Design review of a minibinder against a DUF1801 domain-containing protein

The target was a DUF1801 domain-containing protein from a Verrucomicrobiota bacterium, and the sequence used may be one domain of it. Its site was a stretch of beta sheet and the loops around it, facing a 67-residue binder made of strands and a helix.

Target sequence: MTRWRSEVQVLYGARRSVRKKSRRNALKQFLSVDDFISQAPREAQPKLRELRRWILSILPQAHEKIWYGVPFYHECGEVAGFSVAKHHISLGLGAGVLPAERRKKLEEMGYRTGQCTVQIRFDQKIPAALLRKMLTEKVRLNRSNR

Starting design: MFYVQSEARLSDGTVIRLEHGDESDGGLWRVVIDPEGLVFVALNPFDALARFREQVAERLRRIRAAQ

Structure prediction before any mutation:
Amino acid sequence: MTRWRSEVQVLYGARRSVRKKSRRNALKQFLSVDDFISQAPREAQPKLRELRRWILSILPQAHEKIWYGVPFYHECGEVAGFSVAKHHISLGLGAGVLPAERRKKLEEMGYRTGQCTVQIRFDQKIPAALLRKMLTEKVRLNRSNR
Amino acid sequence: MFYVQSEARLSDGTVIRLEHGDESDGGLWRVVIDPEGLVFVALNPFDALARFREQVAERLRRIRAAQ
Repeated sequence: MTRWRSEVQVLYGARRSVRKKSRRNALKQFLSVDDFISQAPREAQPKLRELRRWILSILPQAHEKIWYGVPFYHECGEVAGFSVAKHHISLGLGAGVLPAERRKKLEEMGYRTGQCTVQIRFDQKIPAALLRKMLTEKVRLNRSNR
Repeated sequence: MFYVQSEARLSDGTVIRLEHGDESDGGLWRVVIDPEGLVFVALNPFDALARFREQVAERLRRIRAAQ
């Protein structure tokens, strides 16, 4: 029987990916969230810094790290992360806080959404009130599931 | 080309992979489930990771239910 574990004991089978495919353009390696932001497109950098500061203001106890090539924030489990695309930031939210109703509300407010993401264009405001609710709710969920 | 970022091998022989595509594949992410042949695509690692975890959890539930 195989069990899921935090770092991927099951993922030890990553042997397929390590078969000499030392591709230069696999996941880009960043030393820190500062490094990630400094290498992002110039037009994205102010919004990325704004989002990072906003997340940390809500989650002052969160652990900030690079995971899967992007910034992630952990507090009793995964809470949030972000990535950058050509014309927007994708804010990733931990499971359980972006149900269909919240996705619909965000889309009515002008944000595109995915299953666990909210896209924020570089000139869009961060939808602070709704996202604060989701971030704080995720921390409570993480604590109750421990 | 897609590169495996995470992989779960289950006791029923199912292999679930979280994969990242390079620029030739638009930088997309996907979750591949073999031998079933299911593929889920996502534009970012967050949606892909969520899908990956869902698919692993679902199959673990099936395996436990069969015991």

All structures and binding effects described here were computed, and would need to be confirmed by experiment.

At the start, the binder's helix set Phe46 against the target's sheet, around Val70 and Phe72, while binder Asp47 hydrogen-bonded to the target segment from Gln115 to Thr117. The binder's strands rested on the target's Leu27 and Tyr68. Each trial was made from the best design so far and compared with it.

The first trial changed serine 24 to threonine, aspartate 25 to phenylalanine and leucine 43 to aspartate, and predicted affinity increased. All three sat in binder loops and had made no consistent contact with the target. Afterwards Thr24 and Phe25 still made none, and Asp43 only grazed the target's His88 and Gln119. The binder shifted, losing a backbone hydrogen bond from its Glu7 to the target's Leu11. These contacts did not explain the gain, and no single edit could be credited. All three were carried forward.

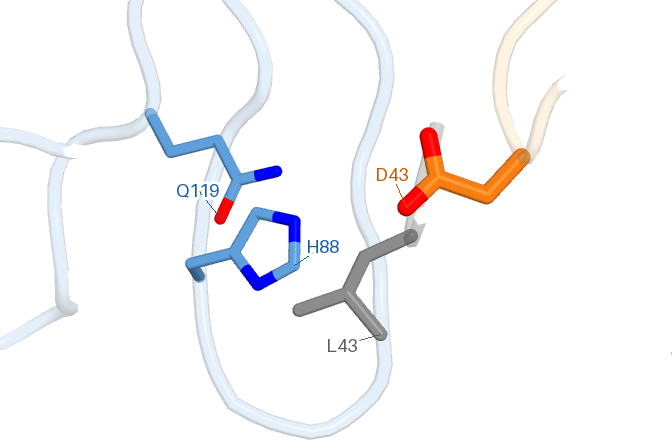
Leucine 43 to aspartate beside the target's His88 and Gln119, with the old side chain in gray, the new one in orange and target residues in blue. These views use one predicted model apiece and draw its polar contacts as dashes; the text follows the consensus of the predictions, so the two can differ.

The second trial combined tyrosine 3 to glutamine, leucine 49 to arginine and alanine 50 to methionine. Predicted affinity decreased sharply. On the binder's first strand, Tyr3 had rested against the target's Asn25, which glutamine only brushed. In the helix, Arg49 kept leucine's contacts with the target's Trp67 and Tyr68 and added a salt bridge to Glu78, while Met50 pressed on the target's Ala95, Gln115 and Cys116. The pose moved, perhaps to accommodate the longer side chains, and the edits were dropped.

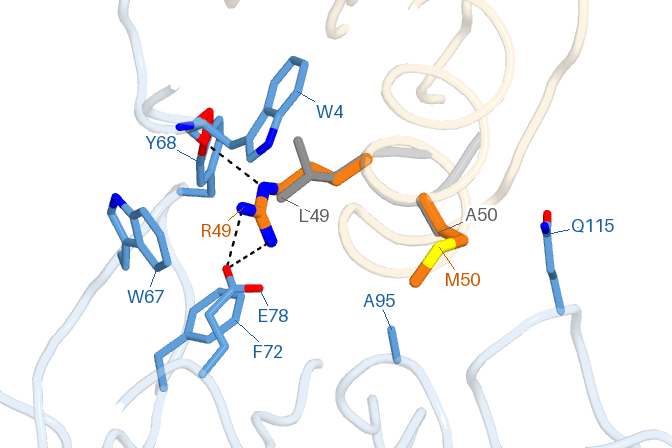
Leucine 49 to arginine and alanine 50 to methionine near the target's Trp67, Tyr68, Glu78 and Gln115, with the old binder overlaid on the new pose.

Leucine 38 to threonine, proline 45 to serine and glutamate 54 to histidine together produced a large decrease in predicted affinity in the third trial. The variant could not be placed reliably on the target. Beforehand, binder Leu38 in the fourth strand had no lasting target contact, while in the helix Pro45 lay against the target's Val70 and Glu54 just reached its Gln115. Losing proline's nonpolar ring was a plausible cause, though the edits were not separated. None was kept.

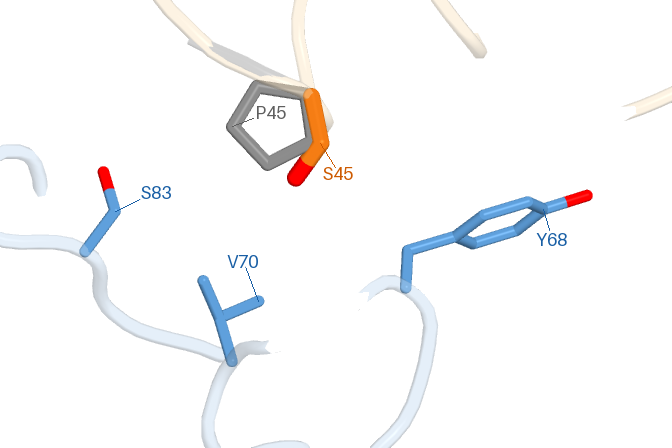
Proline 45 to serine near the target's Tyr68, Val70 and Ser83, with the variant overlaid on the earlier pose.

With aspartate 34 to asparagine, the fourth trial increased predicted affinity. Neither side chain at this position in the binder's third strand held a contact with the target. As the pose shifted, binder Tyr3 settled on the target's Leu27, binder Gln5 and Trp29 left it, and binder Ser6 lost its hydrogen bond to the target's Tyr68. Removing a negative charge may have acted indirectly, but the contacts offered no clear reason. This became the best design so far.

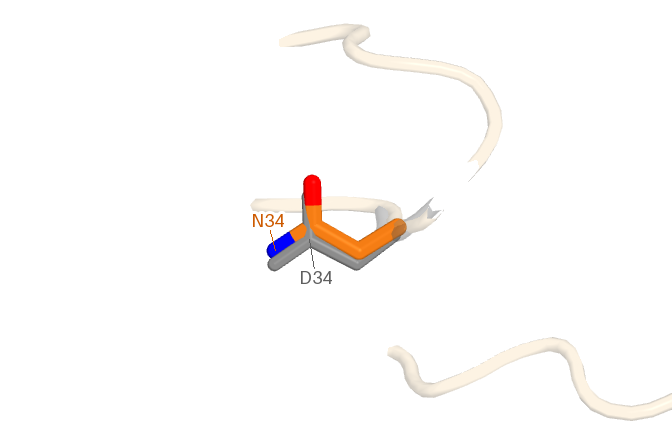
Aspartate 34 to asparagine, with the old binder overlaid on the new pose and no target residue near enough to be drawn.

The fifth trial made the edits glutamate 7 to aspartate, phenylalanine 46 to tyrosine and phenylalanine 52 to isoleucine, and predicted affinity decreased. Tyr46 kept phenylalanine's contacts and added hydrogen bonds to the target's backbone at Pro71 and Phe82. Binder Asp7 bonded to the target's Ser17, and Ile52 gave its helix position new contacts with the target's Leu11 and Tyr12. However, the binder moved, its Tyr3 leaving the target's Leu27 and its Leu49 trading the target's Trp67 for Phe72. Burying a hydroxyl costs it its bonds to water, which may have offset the gains, but any of the edits could have been responsible. All were set aside.

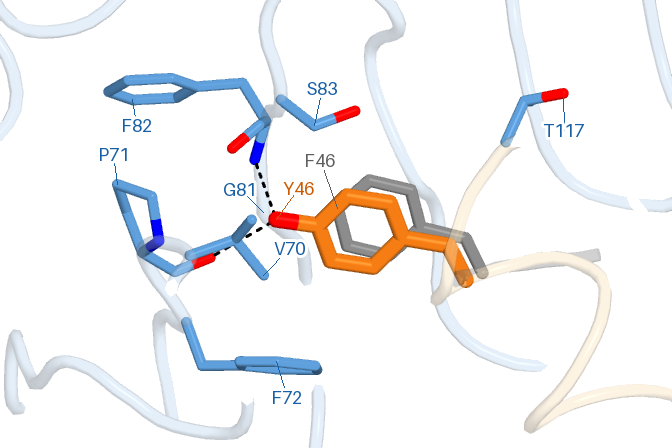
Phenylalanine 46 to tyrosine among the target's Val70, Pro71, Phe72 and Phe82.

Predicted affinity decreased when the sixth trial changed glycine 21 to proline. The glycine, in the binder's second strand, had lightly touched the target's Leu27, and proline did not. Binder His20 also left that leucine, and binder Leu49 left the target's Trp67, although the binder's Thr24 and Phe25 gained contact with the target's Phe30, and Phe25 with Phe36 too. Proline restricts the backbone and lacks an amide hydrogen, so it may have distorted the strand. Glycine stayed.

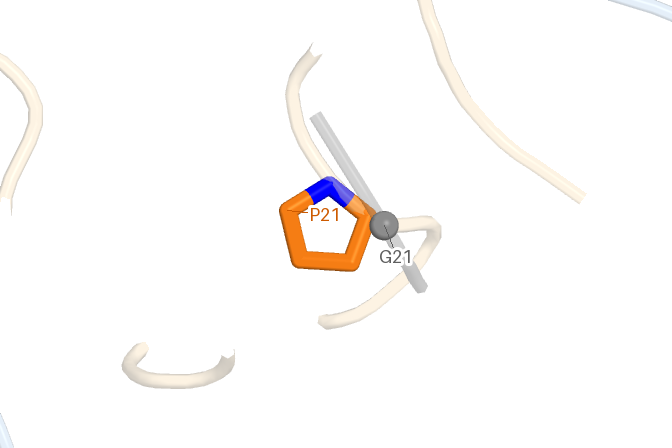
Glycine 21 to proline, with no target residue close enough to appear.

In the seventh trial, glutamine 5 to tyrosine, serine 11 to alanine and phenylalanine 46 to proline decreased predicted affinity greatly, leaving no dependable model of the complex. Binder Gln5 had lain against the target's Tyr68, and binder Ser11, in a loop, had shared a backbone hydrogen bond with the target's Glu7. Removing the broadly engaged ring of Phe46 seemed the likeliest cause, although this trial could not isolate it. The edits were discarded.

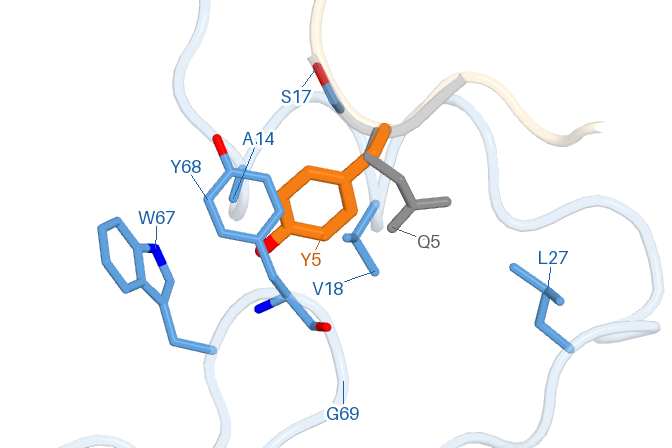
Glutamine 5 to tyrosine near the target's Leu27, Trp67 and Tyr68, with the variant overlaid on the earlier pose.

The eighth trial changed phenylalanine 46 to arginine alone, and predicted affinity decreased steeply. No trustworthy pose emerged. The phenylalanine had filled a pocket formed by the target's Val70, Phe72, Gly81, Phe82, Ser83, Gly92 and Thr117. Glycines leave room for a ring to lie close to a sheet, and this uncharged hollow probably offered little to compensate a buried positive charge. Phe46 was retained.

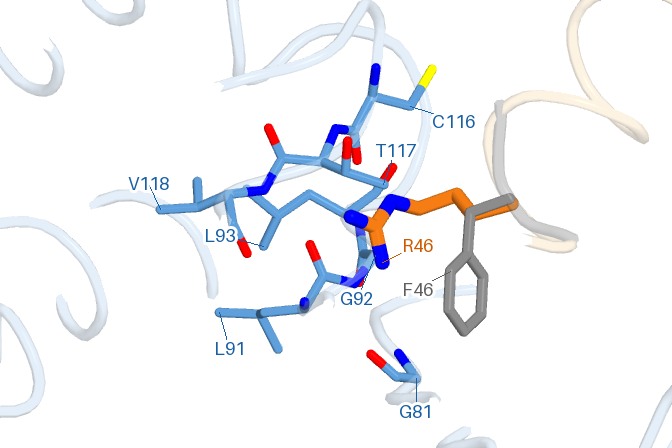
Phenylalanine 46 to arginine near the target's Gly81, Gly92 and Thr117, with the variant overlaid on the earlier pose.

Glutamate 7 to lysine, the ninth trial, left predicted affinity essentially unchanged. Both side chains, on the binder's first strand, merely skimmed the target's Val10, Leu11 and Tyr12. That the charge could be reversed suggested it mattered little here. The edit was not adopted.

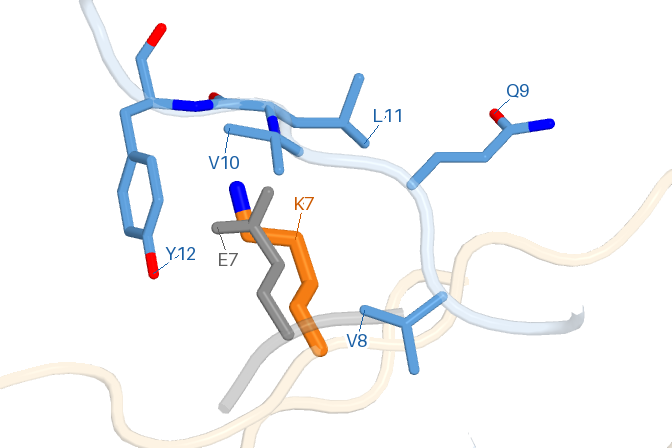
Glutamate 7 to lysine beside the target's Val10, Leu11 and Tyr12.

The tenth trial changed glutamate 7 to asparagine, and predicted affinity held about level. The shorter, neutral side chain gave up even those faint contacts, consistent with a position at the margin of the interface. Glutamate remained.

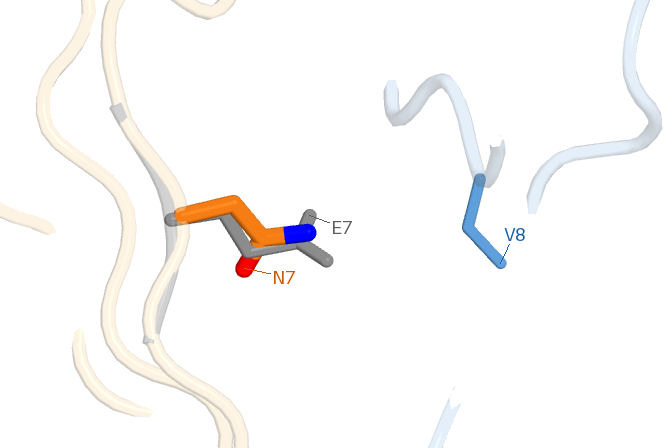
Glutamate 7 to asparagine near the target's Val8, with the old binder overlaid on the new pose.

Changing aspartate 47 to threonine in the eleventh trial decreased predicted affinity. From the binder's helix, aspartate had lain against the target's Gly114 and hydrogen-bonded to Thr117 and the backbone of Gln115 and Cys116. Threonine made only glancing contact with the target's Cys116 and Thr117. A carboxylate can accept several hydrogen bonds at once, and threonine's hydroxyl apparently could not substitute. Aspartate was kept.

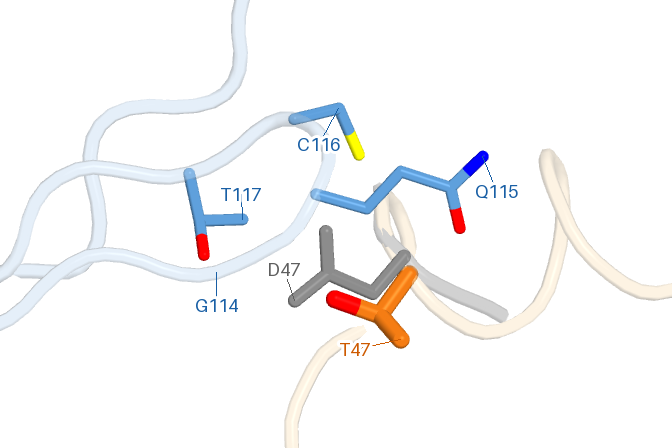
Aspartate 47 to threonine against the target's Gly114, Gln115, Cys116 and Thr117.

The twelfth trial joined alanine 8 to glutamate, leucine 49 to arginine and alanine 50 to proline, and the result was a decrease in predicted affinity. Binder Glu8 lost alanine's light touch on the target's Val10 and Leu11. Arg49 again paired with the target's Glu78, and Pro50 leaned on its Cys116. In the shifted pose, binder Gln5 and Trp29 replaced Tyr3 on the target's Leu27, while binder Leu18 left the target's Tyr68 and binder Pro45 left its Val70. A proline within the helix may have strained it. Arg49 was never tried alone, so its own effect remained unknown. None of these edits went forward.

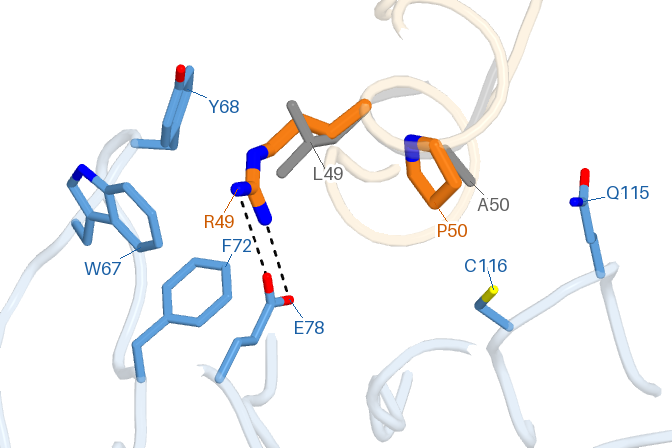
Leucine 49 to arginine and alanine 50 to proline near the target's Trp67, Tyr68, Glu78 and Cys116.

For the thirteenth trial, tyrosine 3 to leucine, predicted affinity decreased. Tyrosine had covered the target's Ala26 and Leu27, whereas leucine reached only Leu27. Binder Ser6 regained its hydrogen bond to the target's Tyr68, but the broad ring seemed to suit this loop better. Tyrosine stayed in place.

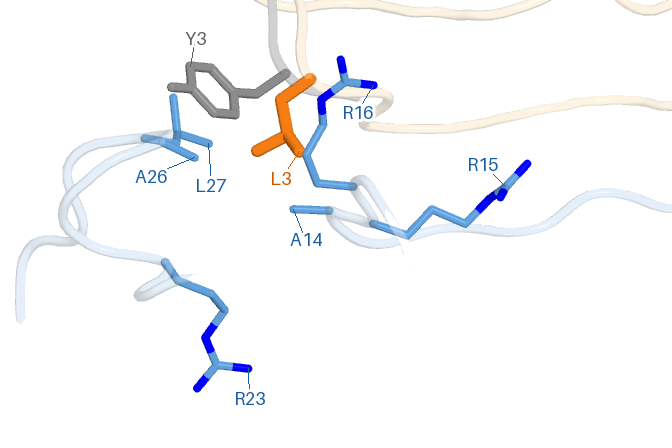
Tyrosine 3 to leucine beside the target's Arg23, Ala26 and Leu27.

Isoleucine 63 to valine made no appreciable difference to predicted affinity in the fourteenth trial. Near the end of the binder's helix, isoleucine had scarcely reached the target's Glu7, so little was lost when valine fell short. The edit was not taken up.

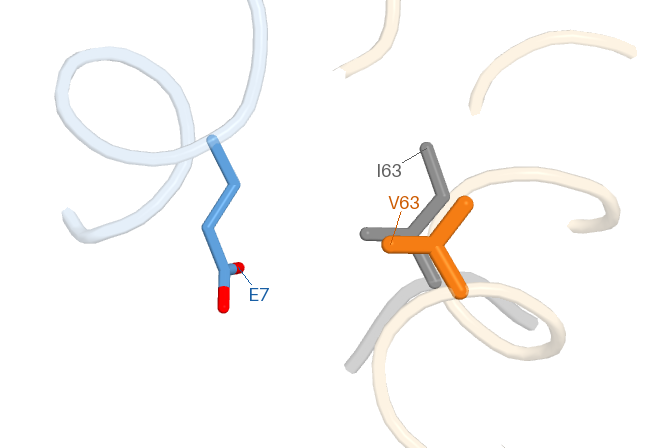
Isoleucine 63 to valine near the target's Glu7.

The fifteenth trial changed histidine 20 to glycine, and predicted affinity increased. Histidine, in the binder's second strand, had rested on the target's Leu27, and glycine made no contact. The binder repositioned, its Gln5 replacing Tyr3 on that leucine, while its Thr24 met the target's Lys28 and its Phe25 met Phe30. Removing the side chain may have let this loop settle against the target, although similar loop contacts had not rescued the sixth trial. The edit was carried forward.

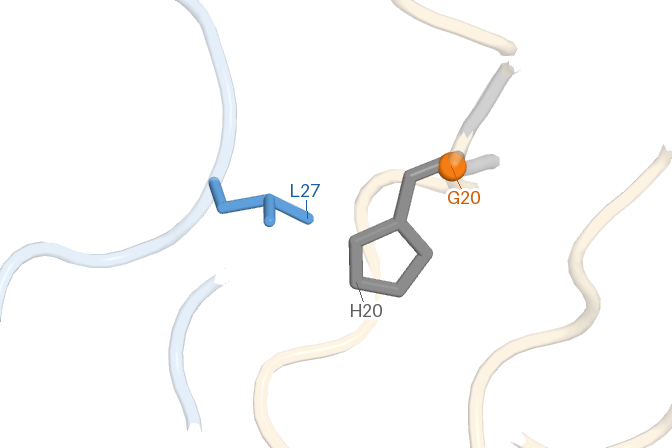
Histidine 20 to glycine beside the target's Leu27.

In the sixteenth trial, proline 45 to lysine caused a large decrease in predicted affinity. Lysine lay against the target's Tyr68 in place of Val70, and binder Leu18 and Trp29 both lost contact with that tyrosine. Binder Arg64 also came near the target's Arg5, bringing like charges together. As the earlier serine variant had hinted, this spot probably favored a compact, nonpolar residue. Proline was retained.

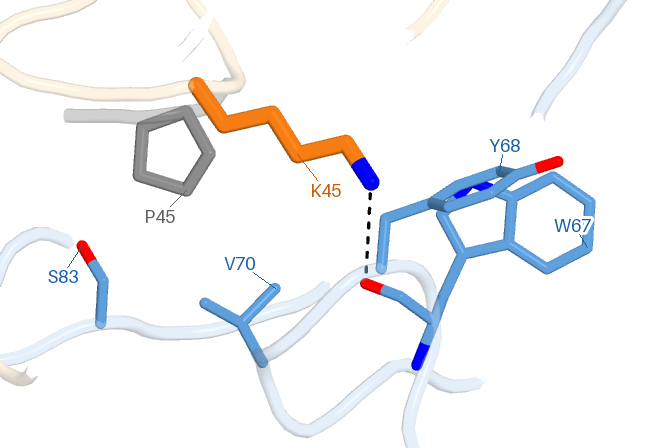
Proline 45 to lysine among the target's Trp67, Tyr68, Val70 and Ser83.

The best design overall came from the fifteenth trial, with predicted affinity far above the start and a confidently modelled interface. It carried histidine 20 to glycine, serine 24 to threonine, aspartate 25 to phenylalanine, aspartate 34 to asparagine and leucine 43 to aspartate.

Final design: MFYVQSEARLSDGTVIRLEGGDETFGGLWRVVINPEGLVFVADNPFDALARFREQVAERLRRIRAAQ

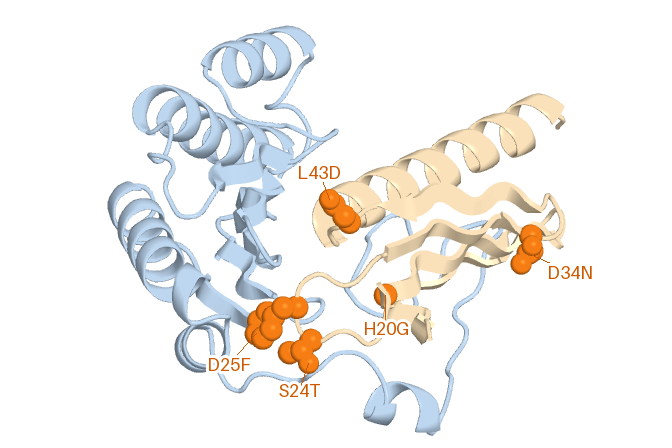
The final complex, with the target in pale blue, the binder in pale orange and side chains that differ from the start as orange spheres.

Against this target, the predictions favored an anchor in the binder's helix: a compact proline at 45 on the target's Val70, phenylalanine at 46 in the neighboring pocket, and aspartate at 47 bonding to the target's Gln115 to Thr117. Binder Arg53 added a salt bridge to the target's Glu78, while binder Gln5, Leu18, Trp29 and Leu49 gathered around its Tyr68.

They also favored tyrosine at binder position 3, glycine at 20 and 21 and, for unclear reasons, asparagine at 34. In the final model, binder Phe25 lay in a largely nonpolar patch of the target's Phe30, Phe36, Gln39, Ala40, Pro41 and Val84, and binder Gly26 made a backbone hydrogen bond to that valine, though neither contribution was isolated. Binder positions 7 and 63 tolerated the single edits tried. The predictions argued against a positive charge at 45 or 46, threonine at 47 and proline at 21, and against trusting an added salt bridge or hydrogen bond without checking the rest of the interface.